# Reading a nanobody interface, replacement by replacement

The target is a DUF2750 domain-containing protein from Massilia sp. Root335, possibly a single domain of the full protein.

Target sequence: MIDTEQVKAVVRLPAPQRYEYFVKRVAATGTVWGLYRNGWALAKKDDGTLVFAMWPDREFARLCAEFEWDGYEPHAFALDELLGELLPQLQQDGLVPGIFRTPGSKGVMPTPGLLRVDLEDELRSLDA

The site combines helical stretches around Lys8 to Arg12 and Glu59 to Glu66 with loops at Phe67 to Gly71 and Thr102 to Ser105. The binder was a 124-residue nanobody, whose three variable loops are called CDR1, CDR2 and CDR3.

Starting binder: QVQLQESGGGLVQAGGSLRLSCAASEHTDSIDVVGWFRQAPGKEREFVAAIFLDIDLDYYADSVKGRFTISRDNAKRTQYLQMSSLKPEDTAVYYCAAVLRKLTVDGLNSKAYWGQGTQVTVSS

Modelled complex:
């Protein structure tokens, strides 16, 4: 359970550090968060590429729902589902994951393959 | 129904300062978030700053961090945007926004309200 002071400290980090936080927290908890309302929340890059937004905790997703995705609710899914189902689907469909965006700062947008590698590396480090 | 009214816009030279105000009409619902957005001609509206009142978090877009400060006087139902070190790129119509939240039998419900906008023009 993340407390308010941790939320405030983490949300102010630059995007690369929020990416590192996402990888570590998701690997540790096994849980990923998105925003849902009759479908998962998507953003768009300047070139038109659709971006599947995801967050490392409920509270971070909630902050983004206040203006841009009004009416969406935070919904969790398992890291196993991210790795085994969602990332392959994003790759096939030409979408990219968008990691831990905030209302004023877009998140890192890795390829599905790079995100898989980073998450799997972190999982191995926890087992060591 | 809450009404929001911006004031304080105008013409200012680069490097200058300006303070925007946004007053909310009287209402019974609690305000959860107050914020400012801006829109330049031909561009989409973009986030500038917000205060998430439930967790006491003030947050800024990267483009204005360190130059702009959002604040609020709860007694006056007024939020402010203090802008300093202004650049021509800050030229836009500035909109205030508030999200009101109300607990009902269906749970928490929220609604965003927007002002009409105030023009800020930064000349070089």
């Amino acid at each position: 359970m993340i407390d308010t002071e941790q939320v405030k400290a983490v949300v102010r980090l630059p995007a690369p550090q929020r990416y590192e936080y996402f990888v570590k927290r998701v690997a540790a908890t096994g849980t990923v968060w998105g925003l849902y309302r009759n479908g998962w929340a998507l953003a768009k890059k300047d070139d038109g590429t659709l971006v599947f937004a995801m967050w490392p905790d409920r509270e971070f997703a909630r902050l983004c729902a206040e203006f841009e995705w009004d009416g969406y609710e935070p919904h969790a899914f398992a890291l196993d589902e991210l790795l085994g189902e969602l990332l392959p689907q994003l790759q096939q469909d030409g979408l990219v994951p968008g990691i831990f965006r905030t209302p004023g700062s877009k998140g890192v947008m890795p390829t599905p393959g790079l995100l898989r590698v980073d998450l799997e590396d972190e999982l191995r480090s926890l087992d060591a | 129904q809450v009404q929001l009214q911006e004031s304080g816009g105008g013409l200012v030279q680069a490097g200058g300062s300006l303070r925007l105000s946004c007053a909310a009409s009287e209402h019974t619902d609690s305000i959860d978030v107050v914020g400012w957005f801006r829109q330049a001609p031909g561009k989409e509206r973009e986030f500038v700053a917000a205060i998430f009142l439930d967790i006491d978090l003030d947050y800024y877009a990267d483009s204005v961090k360190g130059r702009f400060t959002i604040s609020r006087d709860n007694a006056k139902r007024t939020q402010y945007l203090q802008m300093s070190s202004l650049k021509p790129e800050d030229t836009a119509v500035y909109y205030c926004a508030a999200v009101l939240r109300k607990l009902t039998v269906d749970g928490l419900n929220s609604k965003a309200y927007w002002g009409q906008g105030t023009q800020v023009t930064v000349s070089s």

Numbering is sequential along each chain and follows no antibody scheme. All structures and binding outcomes were computed, not measured. Every replacement was made in the binder, and each variant was compared with its parent, the best design up to that point.

## Aspartate 56 to glycine

Carrying aspartate 56 to glycine, the binder was predicted to match its parent, the starting design, which stayed in place. This CDR2 position kept its backbone hydrogen bond to target Lys8, suggesting that the acidic side chain contributed little.

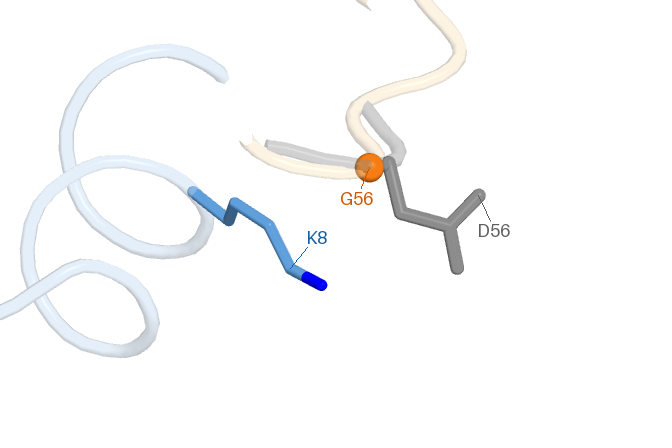
Aspartate 56 to glycine beside target Lys8, with the old side chain gray, the new one orange and target residues blue. In every panel, a dashed line is a polar contact in that particular model; the text goes by what most predictions agree on, which may be fewer bonds.

## Isoleucine 55 to aspartate, aspartate 56 to glycine, tyrosine 59 to lysine

For these three CDR2 replacements, expected binding was far weaker than the parent's, and no reliable pose emerged. Ile55 had rested against target Thr4, while Tyr59 had lain against target Val11, Arg12 and Thr102, hydrogen-bonding to Thr102 and the Val11 backbone. Since the glycine was tolerated alone, suspicion falls on the new charges, perhaps lysine's proximity to Arg12.

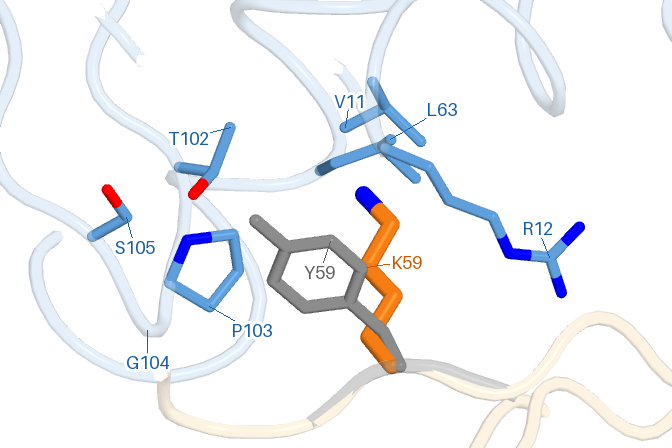
Tyrosine 59 to lysine, laid onto the parent's pose near target Val11, Arg12 and Thr102.

## Phenylalanine 52 to tyrosine, leucine 57 to glutamine

The computed outcome for this CDR2 pair was a large loss, with no dependable placement on the target. Phe52 had contacted target Leu63 and Glu66, and Leu57 had covered target Lys8 and Val11. Both replacements added polarity to hydrophobic contacts, but this variant could not separate their effects.

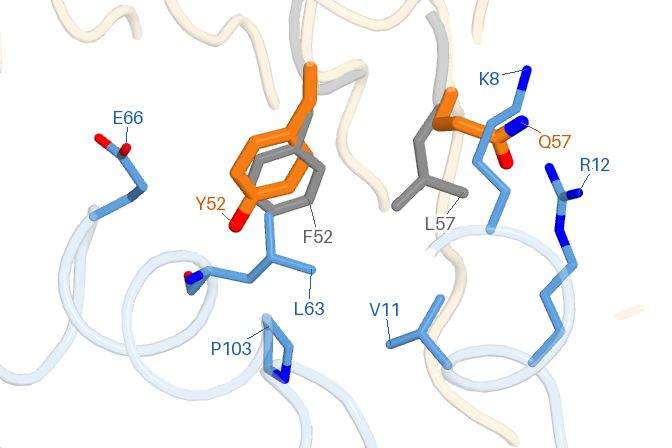
Leucine 57 to glutamine and phenylalanine 52 to tyrosine, laid onto the parent's pose near target Lys8, Val11, Leu63 and Glu66.

## Phenylalanine 52 to alanine, aspartate 58 to glutamine, alanine 97 to valine

The predicted verdict on this trio was strongly unfavorable, and the pose was uncertain. In CDR2, it removed the ring beside target Leu63 and the charge that paired with target Arg12. In CDR3, it added bulk where Ala97 had met target Phe67. Any of these could have contributed.

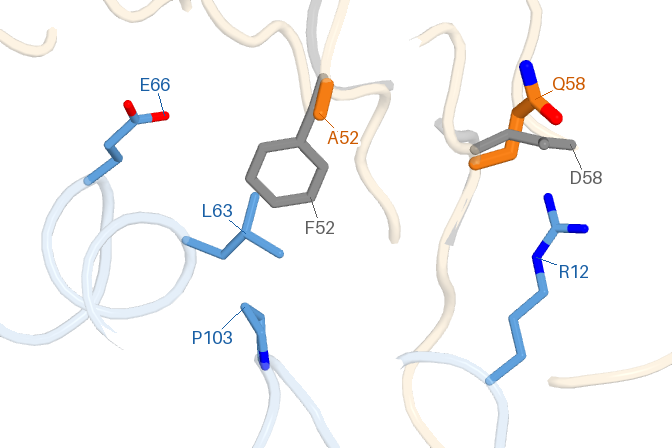
Phenylalanine 52 to alanine and aspartate 58 to glutamine, with target Arg12, Leu63 and Glu66.

## Tyrosine 59 to aspartate

With tyrosine 59 to aspartate, the modelled interaction roughly equalled the parent's, and the parent was retained. The tyrosine's contacts gave way to a hydrogen bond with the target Gly104 backbone. Binder Asp58 lost its backbone bond to target Arg12, but binder Phe52 reached target Pro103 and binder Asp62 bonded to Gly104. The gains apparently offset the losses.

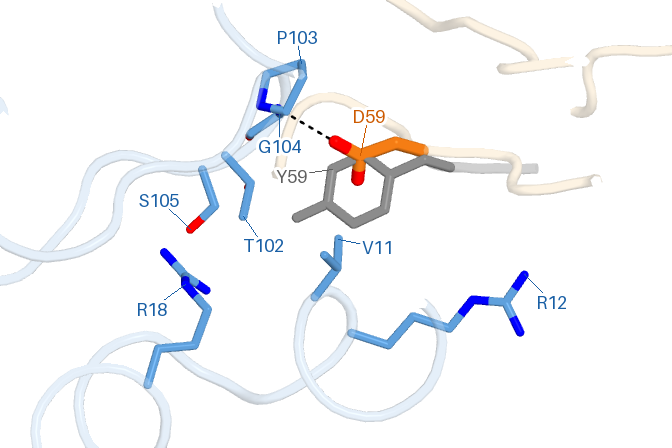
Tyrosine 59 to aspartate among target Val11, Arg12, Thr102 and Gly104.

## Serine 110 to lysine, alanine 112 to leucine

For this CDR3 pair, expected binding was far stronger, and the variant became the parent. Ser110 had only grazed target Asp70, whereas lysine formed salt bridges with target Glu66 and Asp70 and hydrogen bonds to the Ala65 and Glu66 backbone. Leu112 settled against target Phe67 and Asp70, where alanine had made no lasting contact. Binder Ala50 also met Phe67, while binder Trp114 left it.

A positive charge among acids and a hydrophobic group beside an aromatic ring both make chemical sense, so the credit cannot be divided.

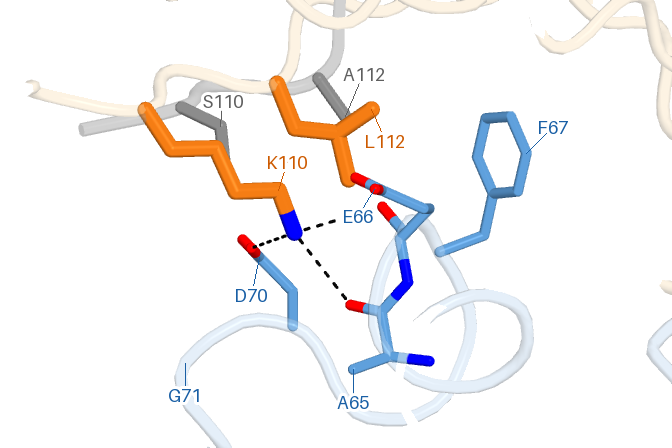
Serine 110 to lysine and alanine 112 to leucine beside target Glu66, Phe67 and Asp70.

## Valine 33 to alanine, lysine 111 to histidine

The predicted outcome for these replacements was a gain, and both were carried forward. In CDR1, Ala33 kept valine's contact with target Phe67 but gave up Glu66. Binder Phe52 now reached Phe67, and binder Phe37 reached target Glu68, perhaps because the smaller residue allowed closer seating. Position 111 in CDR3 had no stable contact in either form, though an indirect contribution remains possible.

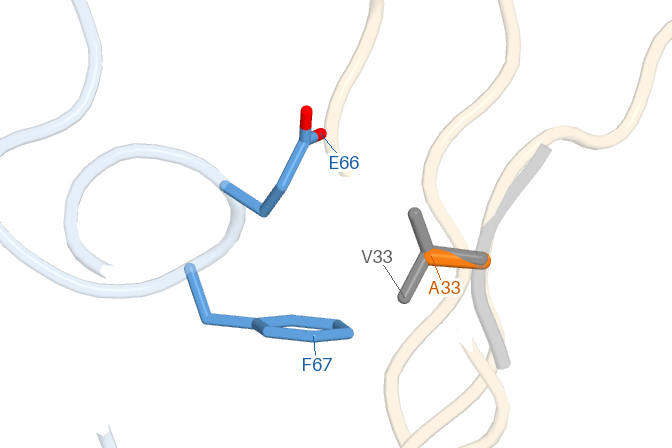
Valine 33 to alanine beside target Glu66 and Phe67.

## Glycine 35 to serine, isoleucine 55 to valine, arginine 101 to serine

The computed verdict on this combination was unfavorable. Ser35 in CDR1 met target Phe67 more fully than glycine had, but the shorter Val55 only brushed target Thr4 and its surroundings. In CDR3, losing Arg101 removed a salt bridge to target Glu66, along with possible repulsion from target Arg62. Binder Lys110 also lost its bonds to the target backbone, so a weakened grip around Glu66 is a plausible explanation.

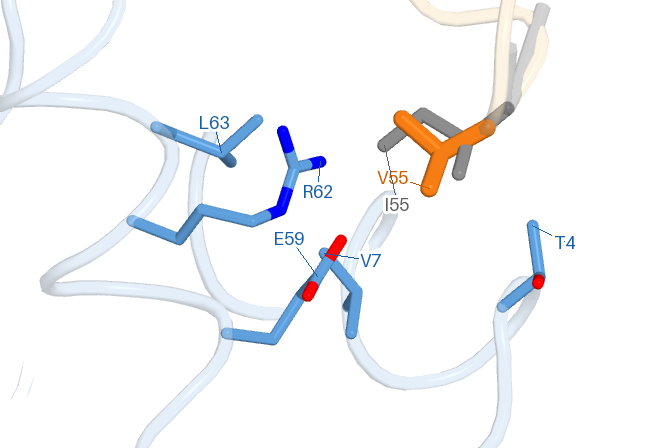
Isoleucine 55 to valine near target Thr4, Val7 and Leu63.

## Aspartate 56 to asparagine, leucine 108 to isoleucine

Carrying this pair, the binder was predicted to bind more weakly than its parent. Asn56 preserved the backbone bond to target Lys8, and position 108 in CDR3 stayed out of the interface, so local contacts do not explain the result. Farther away, binder Arg101 lost its salt bridge to target Glu66, and binder Asp32 approached that same acid.

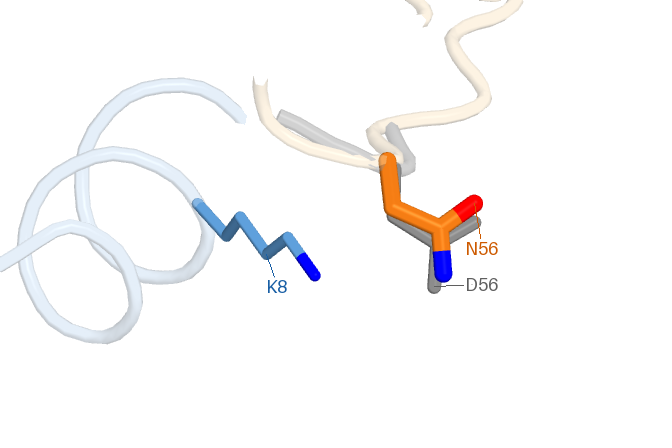
Aspartate 56 to asparagine beside target Lys8.

## Aspartate 32 to asparagine

For aspartate 32 to asparagine, expected binding was stronger, making this the new parent. Neither side chain at this CDR1 position held a persistent target contact, although binder Val99 gained one with target Glu66. Removing a negative charge may have eased the approach to this acidic region.

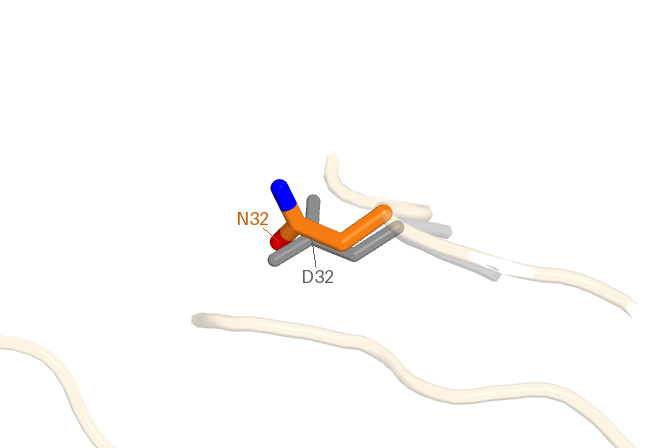
Aspartate 32 to asparagine, with no target residue close enough to draw.

## Aspartate 56 to glycine, leucine 100 to aspartate

The modelled outcome for these two replacements was a wash, and neither was kept. Gly56 again maintained the backbone bond to target Lys8. Position 100 in CDR3 engaged the target neither before nor after, which may explain why it tolerated a charge.

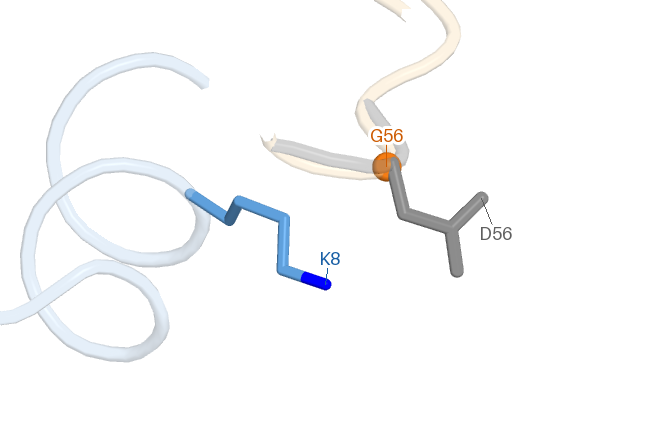
Aspartate 56 to glycine beside target Lys8.

## Isoleucine 55 to tyrosine, leucine 57 to tyrosine

The predicted verdict on the two tyrosines was strongly unfavorable. Tyr55 spread beyond target Thr4 to Val7, Lys8, Glu59 and Leu63, hydrogen-bonding to Glu59. Tyr57 traded target Lys8 for Arg12 and bonded to the target Pro103 backbone. However, the binder's framework lost contacts: Phe47 left target Pro103 and Gly104, and Phe37 left target Glu68. The bulky rings probably shifted the binder, enriching one region at another's expense.

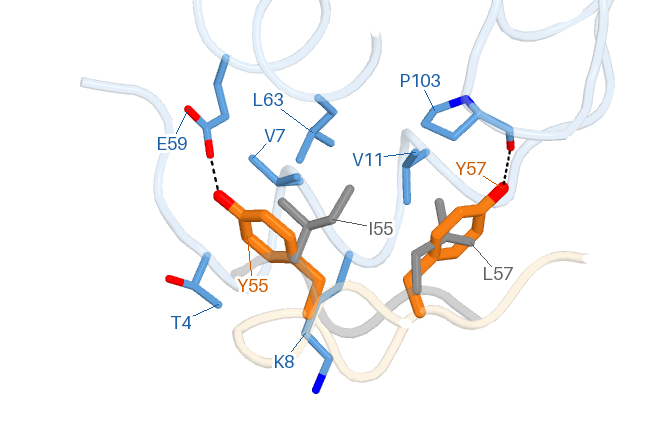
Isoleucine 55 to tyrosine and leucine 57 to tyrosine, with the parent laid onto the new pose near target Thr4, Val11, Glu59 and Pro103.

## Valine 34 to threonine, leucine 57 to arginine

With this pair, the computed interaction was far weaker, and no trustworthy pose was found. Val34 in CDR1 had only skimmed target Phe67, so threonine may have acted through the fold, if at all. Arginine replaced a hydrophobic contact with positive charge near target Lys8 and Arg12, making it the likelier, though unproven, cause.

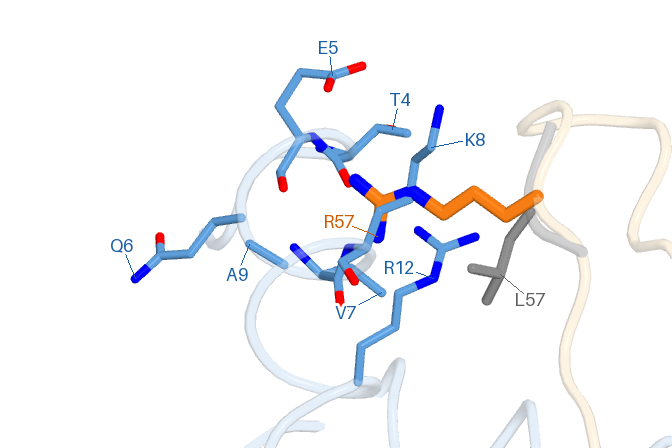
Leucine 57 to arginine, laid onto the parent's pose near target Lys8 and Arg12.

## Valine 99 to alanine, arginine 101 to glycine

For these CDR3 truncations, expected binding was weaker than the parent's. Val99 had pressed against target Glu66 and Phe67, whereas alanine scarcely reached Glu66. Glycine removed the salt bridge to that glutamate, and binder Lys110 again lost its bonds to the target backbone. These residues seem to work as a group.

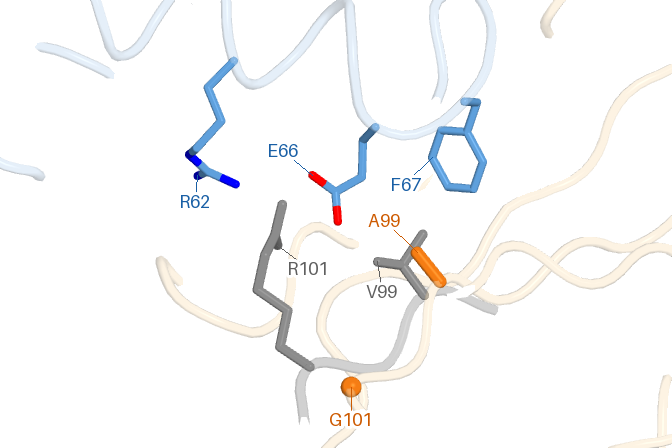
Valine 99 to alanine and arginine 101 to glycine near target Arg62, Glu66 and Phe67.

## Leucine 103 to lysine, leucine 108 to isoleucine, asparagine 109 to glutamate

The predicted outcome for this CDR3 trio was a gain, and all three entered the parent. None made a sustained target contact before or after, so the contacts offer no explanation. An effect on loop shape is conceivable.

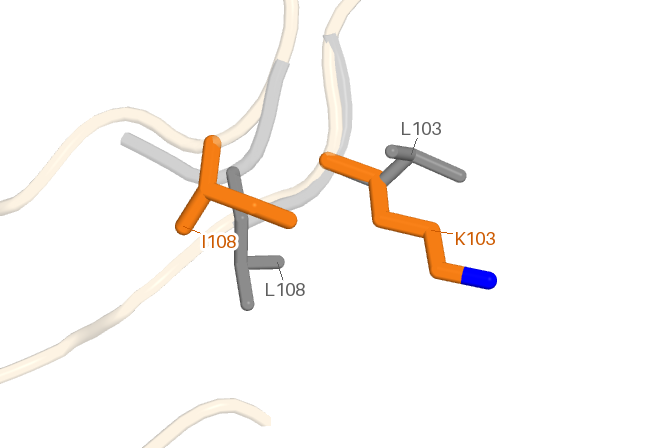
Leucine 103 to lysine and leucine 108 to isoleucine, with no target residue close enough to draw.

## Phenylalanine 52 to tyrosine, isoleucine 55 to proline, tyrosine 59 to histidine

The modelled verdict on these CDR2 replacements was neutral, leaving the parent unchanged. Tyr52 kept the ring's contacts and added a hydrogen bond to the target Leu63 backbone, while Pro55 touched target Thr4 and Lys8. His59 held target Thr102 and Pro103 and bonded to the Gly104 backbone, but released Val11 and Arg12. Binder Asp54 lost its salt bridge to target Arg62. The tolerance of Tyr52 here points to Gln57 as the likelier problem in their earlier pairing.

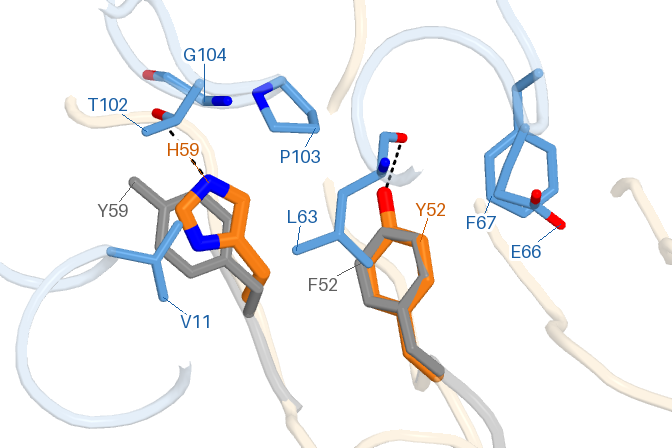
Tyrosine 59 to histidine and phenylalanine 52 to tyrosine near target Leu63, Phe67, Thr102 and Gly104.

## Leucine 57 to isoleucine

Carrying leucine 57 to isoleucine, the binder was predicted to bind more weakly than its parent. Isoleucine kept target Lys8 but exchanged Val11 for Arg12, while binder Ile55 gained contact with target Leu63. Because these isomers share size and hydrophobicity, leucine's shape appears to matter.

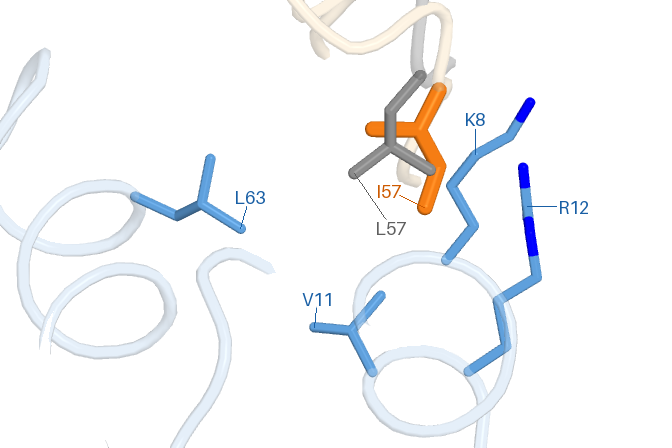
Leucine 57 to isoleucine among target Lys8, Val11 and Arg12.

## What this target wants from a binder

The best design overall carried Asn32, Ala33, Lys103, Ile108, Glu109, Lys110, His111 and Leu112. It had a confidently modelled interface and far stronger predicted binding than the start.

Final binder: QVQLQESGGGLVQAGGSLRLSCAASEHTDSINAVGWFRQAPGKEREFVAAIFLDIDLDYYADSVKGRFTISRDNAKRTQYLQMSSLKPEDTAVYYCAAVLRKKTVDGIEKHLYWGQGTQVTVSS

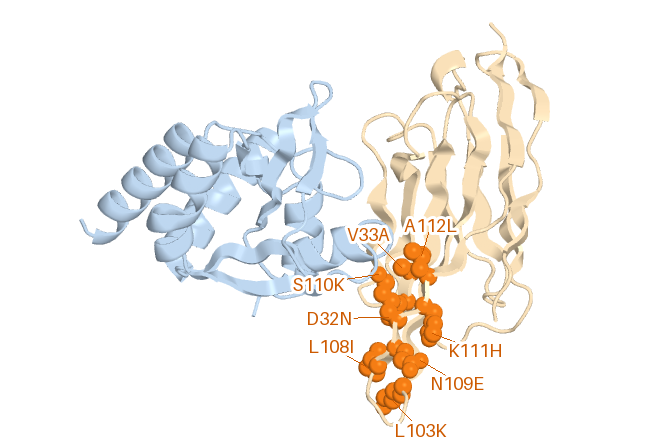
The final complex, with the target pale blue, the binder pale orange and side chains that differ from the start as orange spheres.

The predictions favor a nonpolar surround for target Phe67, supplied by binder Ala33, Phe37, Ala50, Phe52, Ala97, Val99 and Leu112. Beside it, they favor long, positive side chains at binder positions 101 and 110, facing target Glu66 and Asp70, and neutral asparagine over aspartate at position 32.

In CDR2, they favor leucine at 57 against target Lys8 and Val11, and an aromatic ring at 52. Binder Asp54 and Asp58 paired with target Arg62 and Arg12, although neither was tested alone. Position 56 bonded through its backbone and accepted glycine, while 59 accepted other hydrogen-bonding side chains near the target Thr102 loop.

The predictions argue against replacing Leu57, shortening Arg101 along with other interface residues, or crowding positions 55 and 57 with rings that may pull the framework's Phe37 and Phe47 off the target.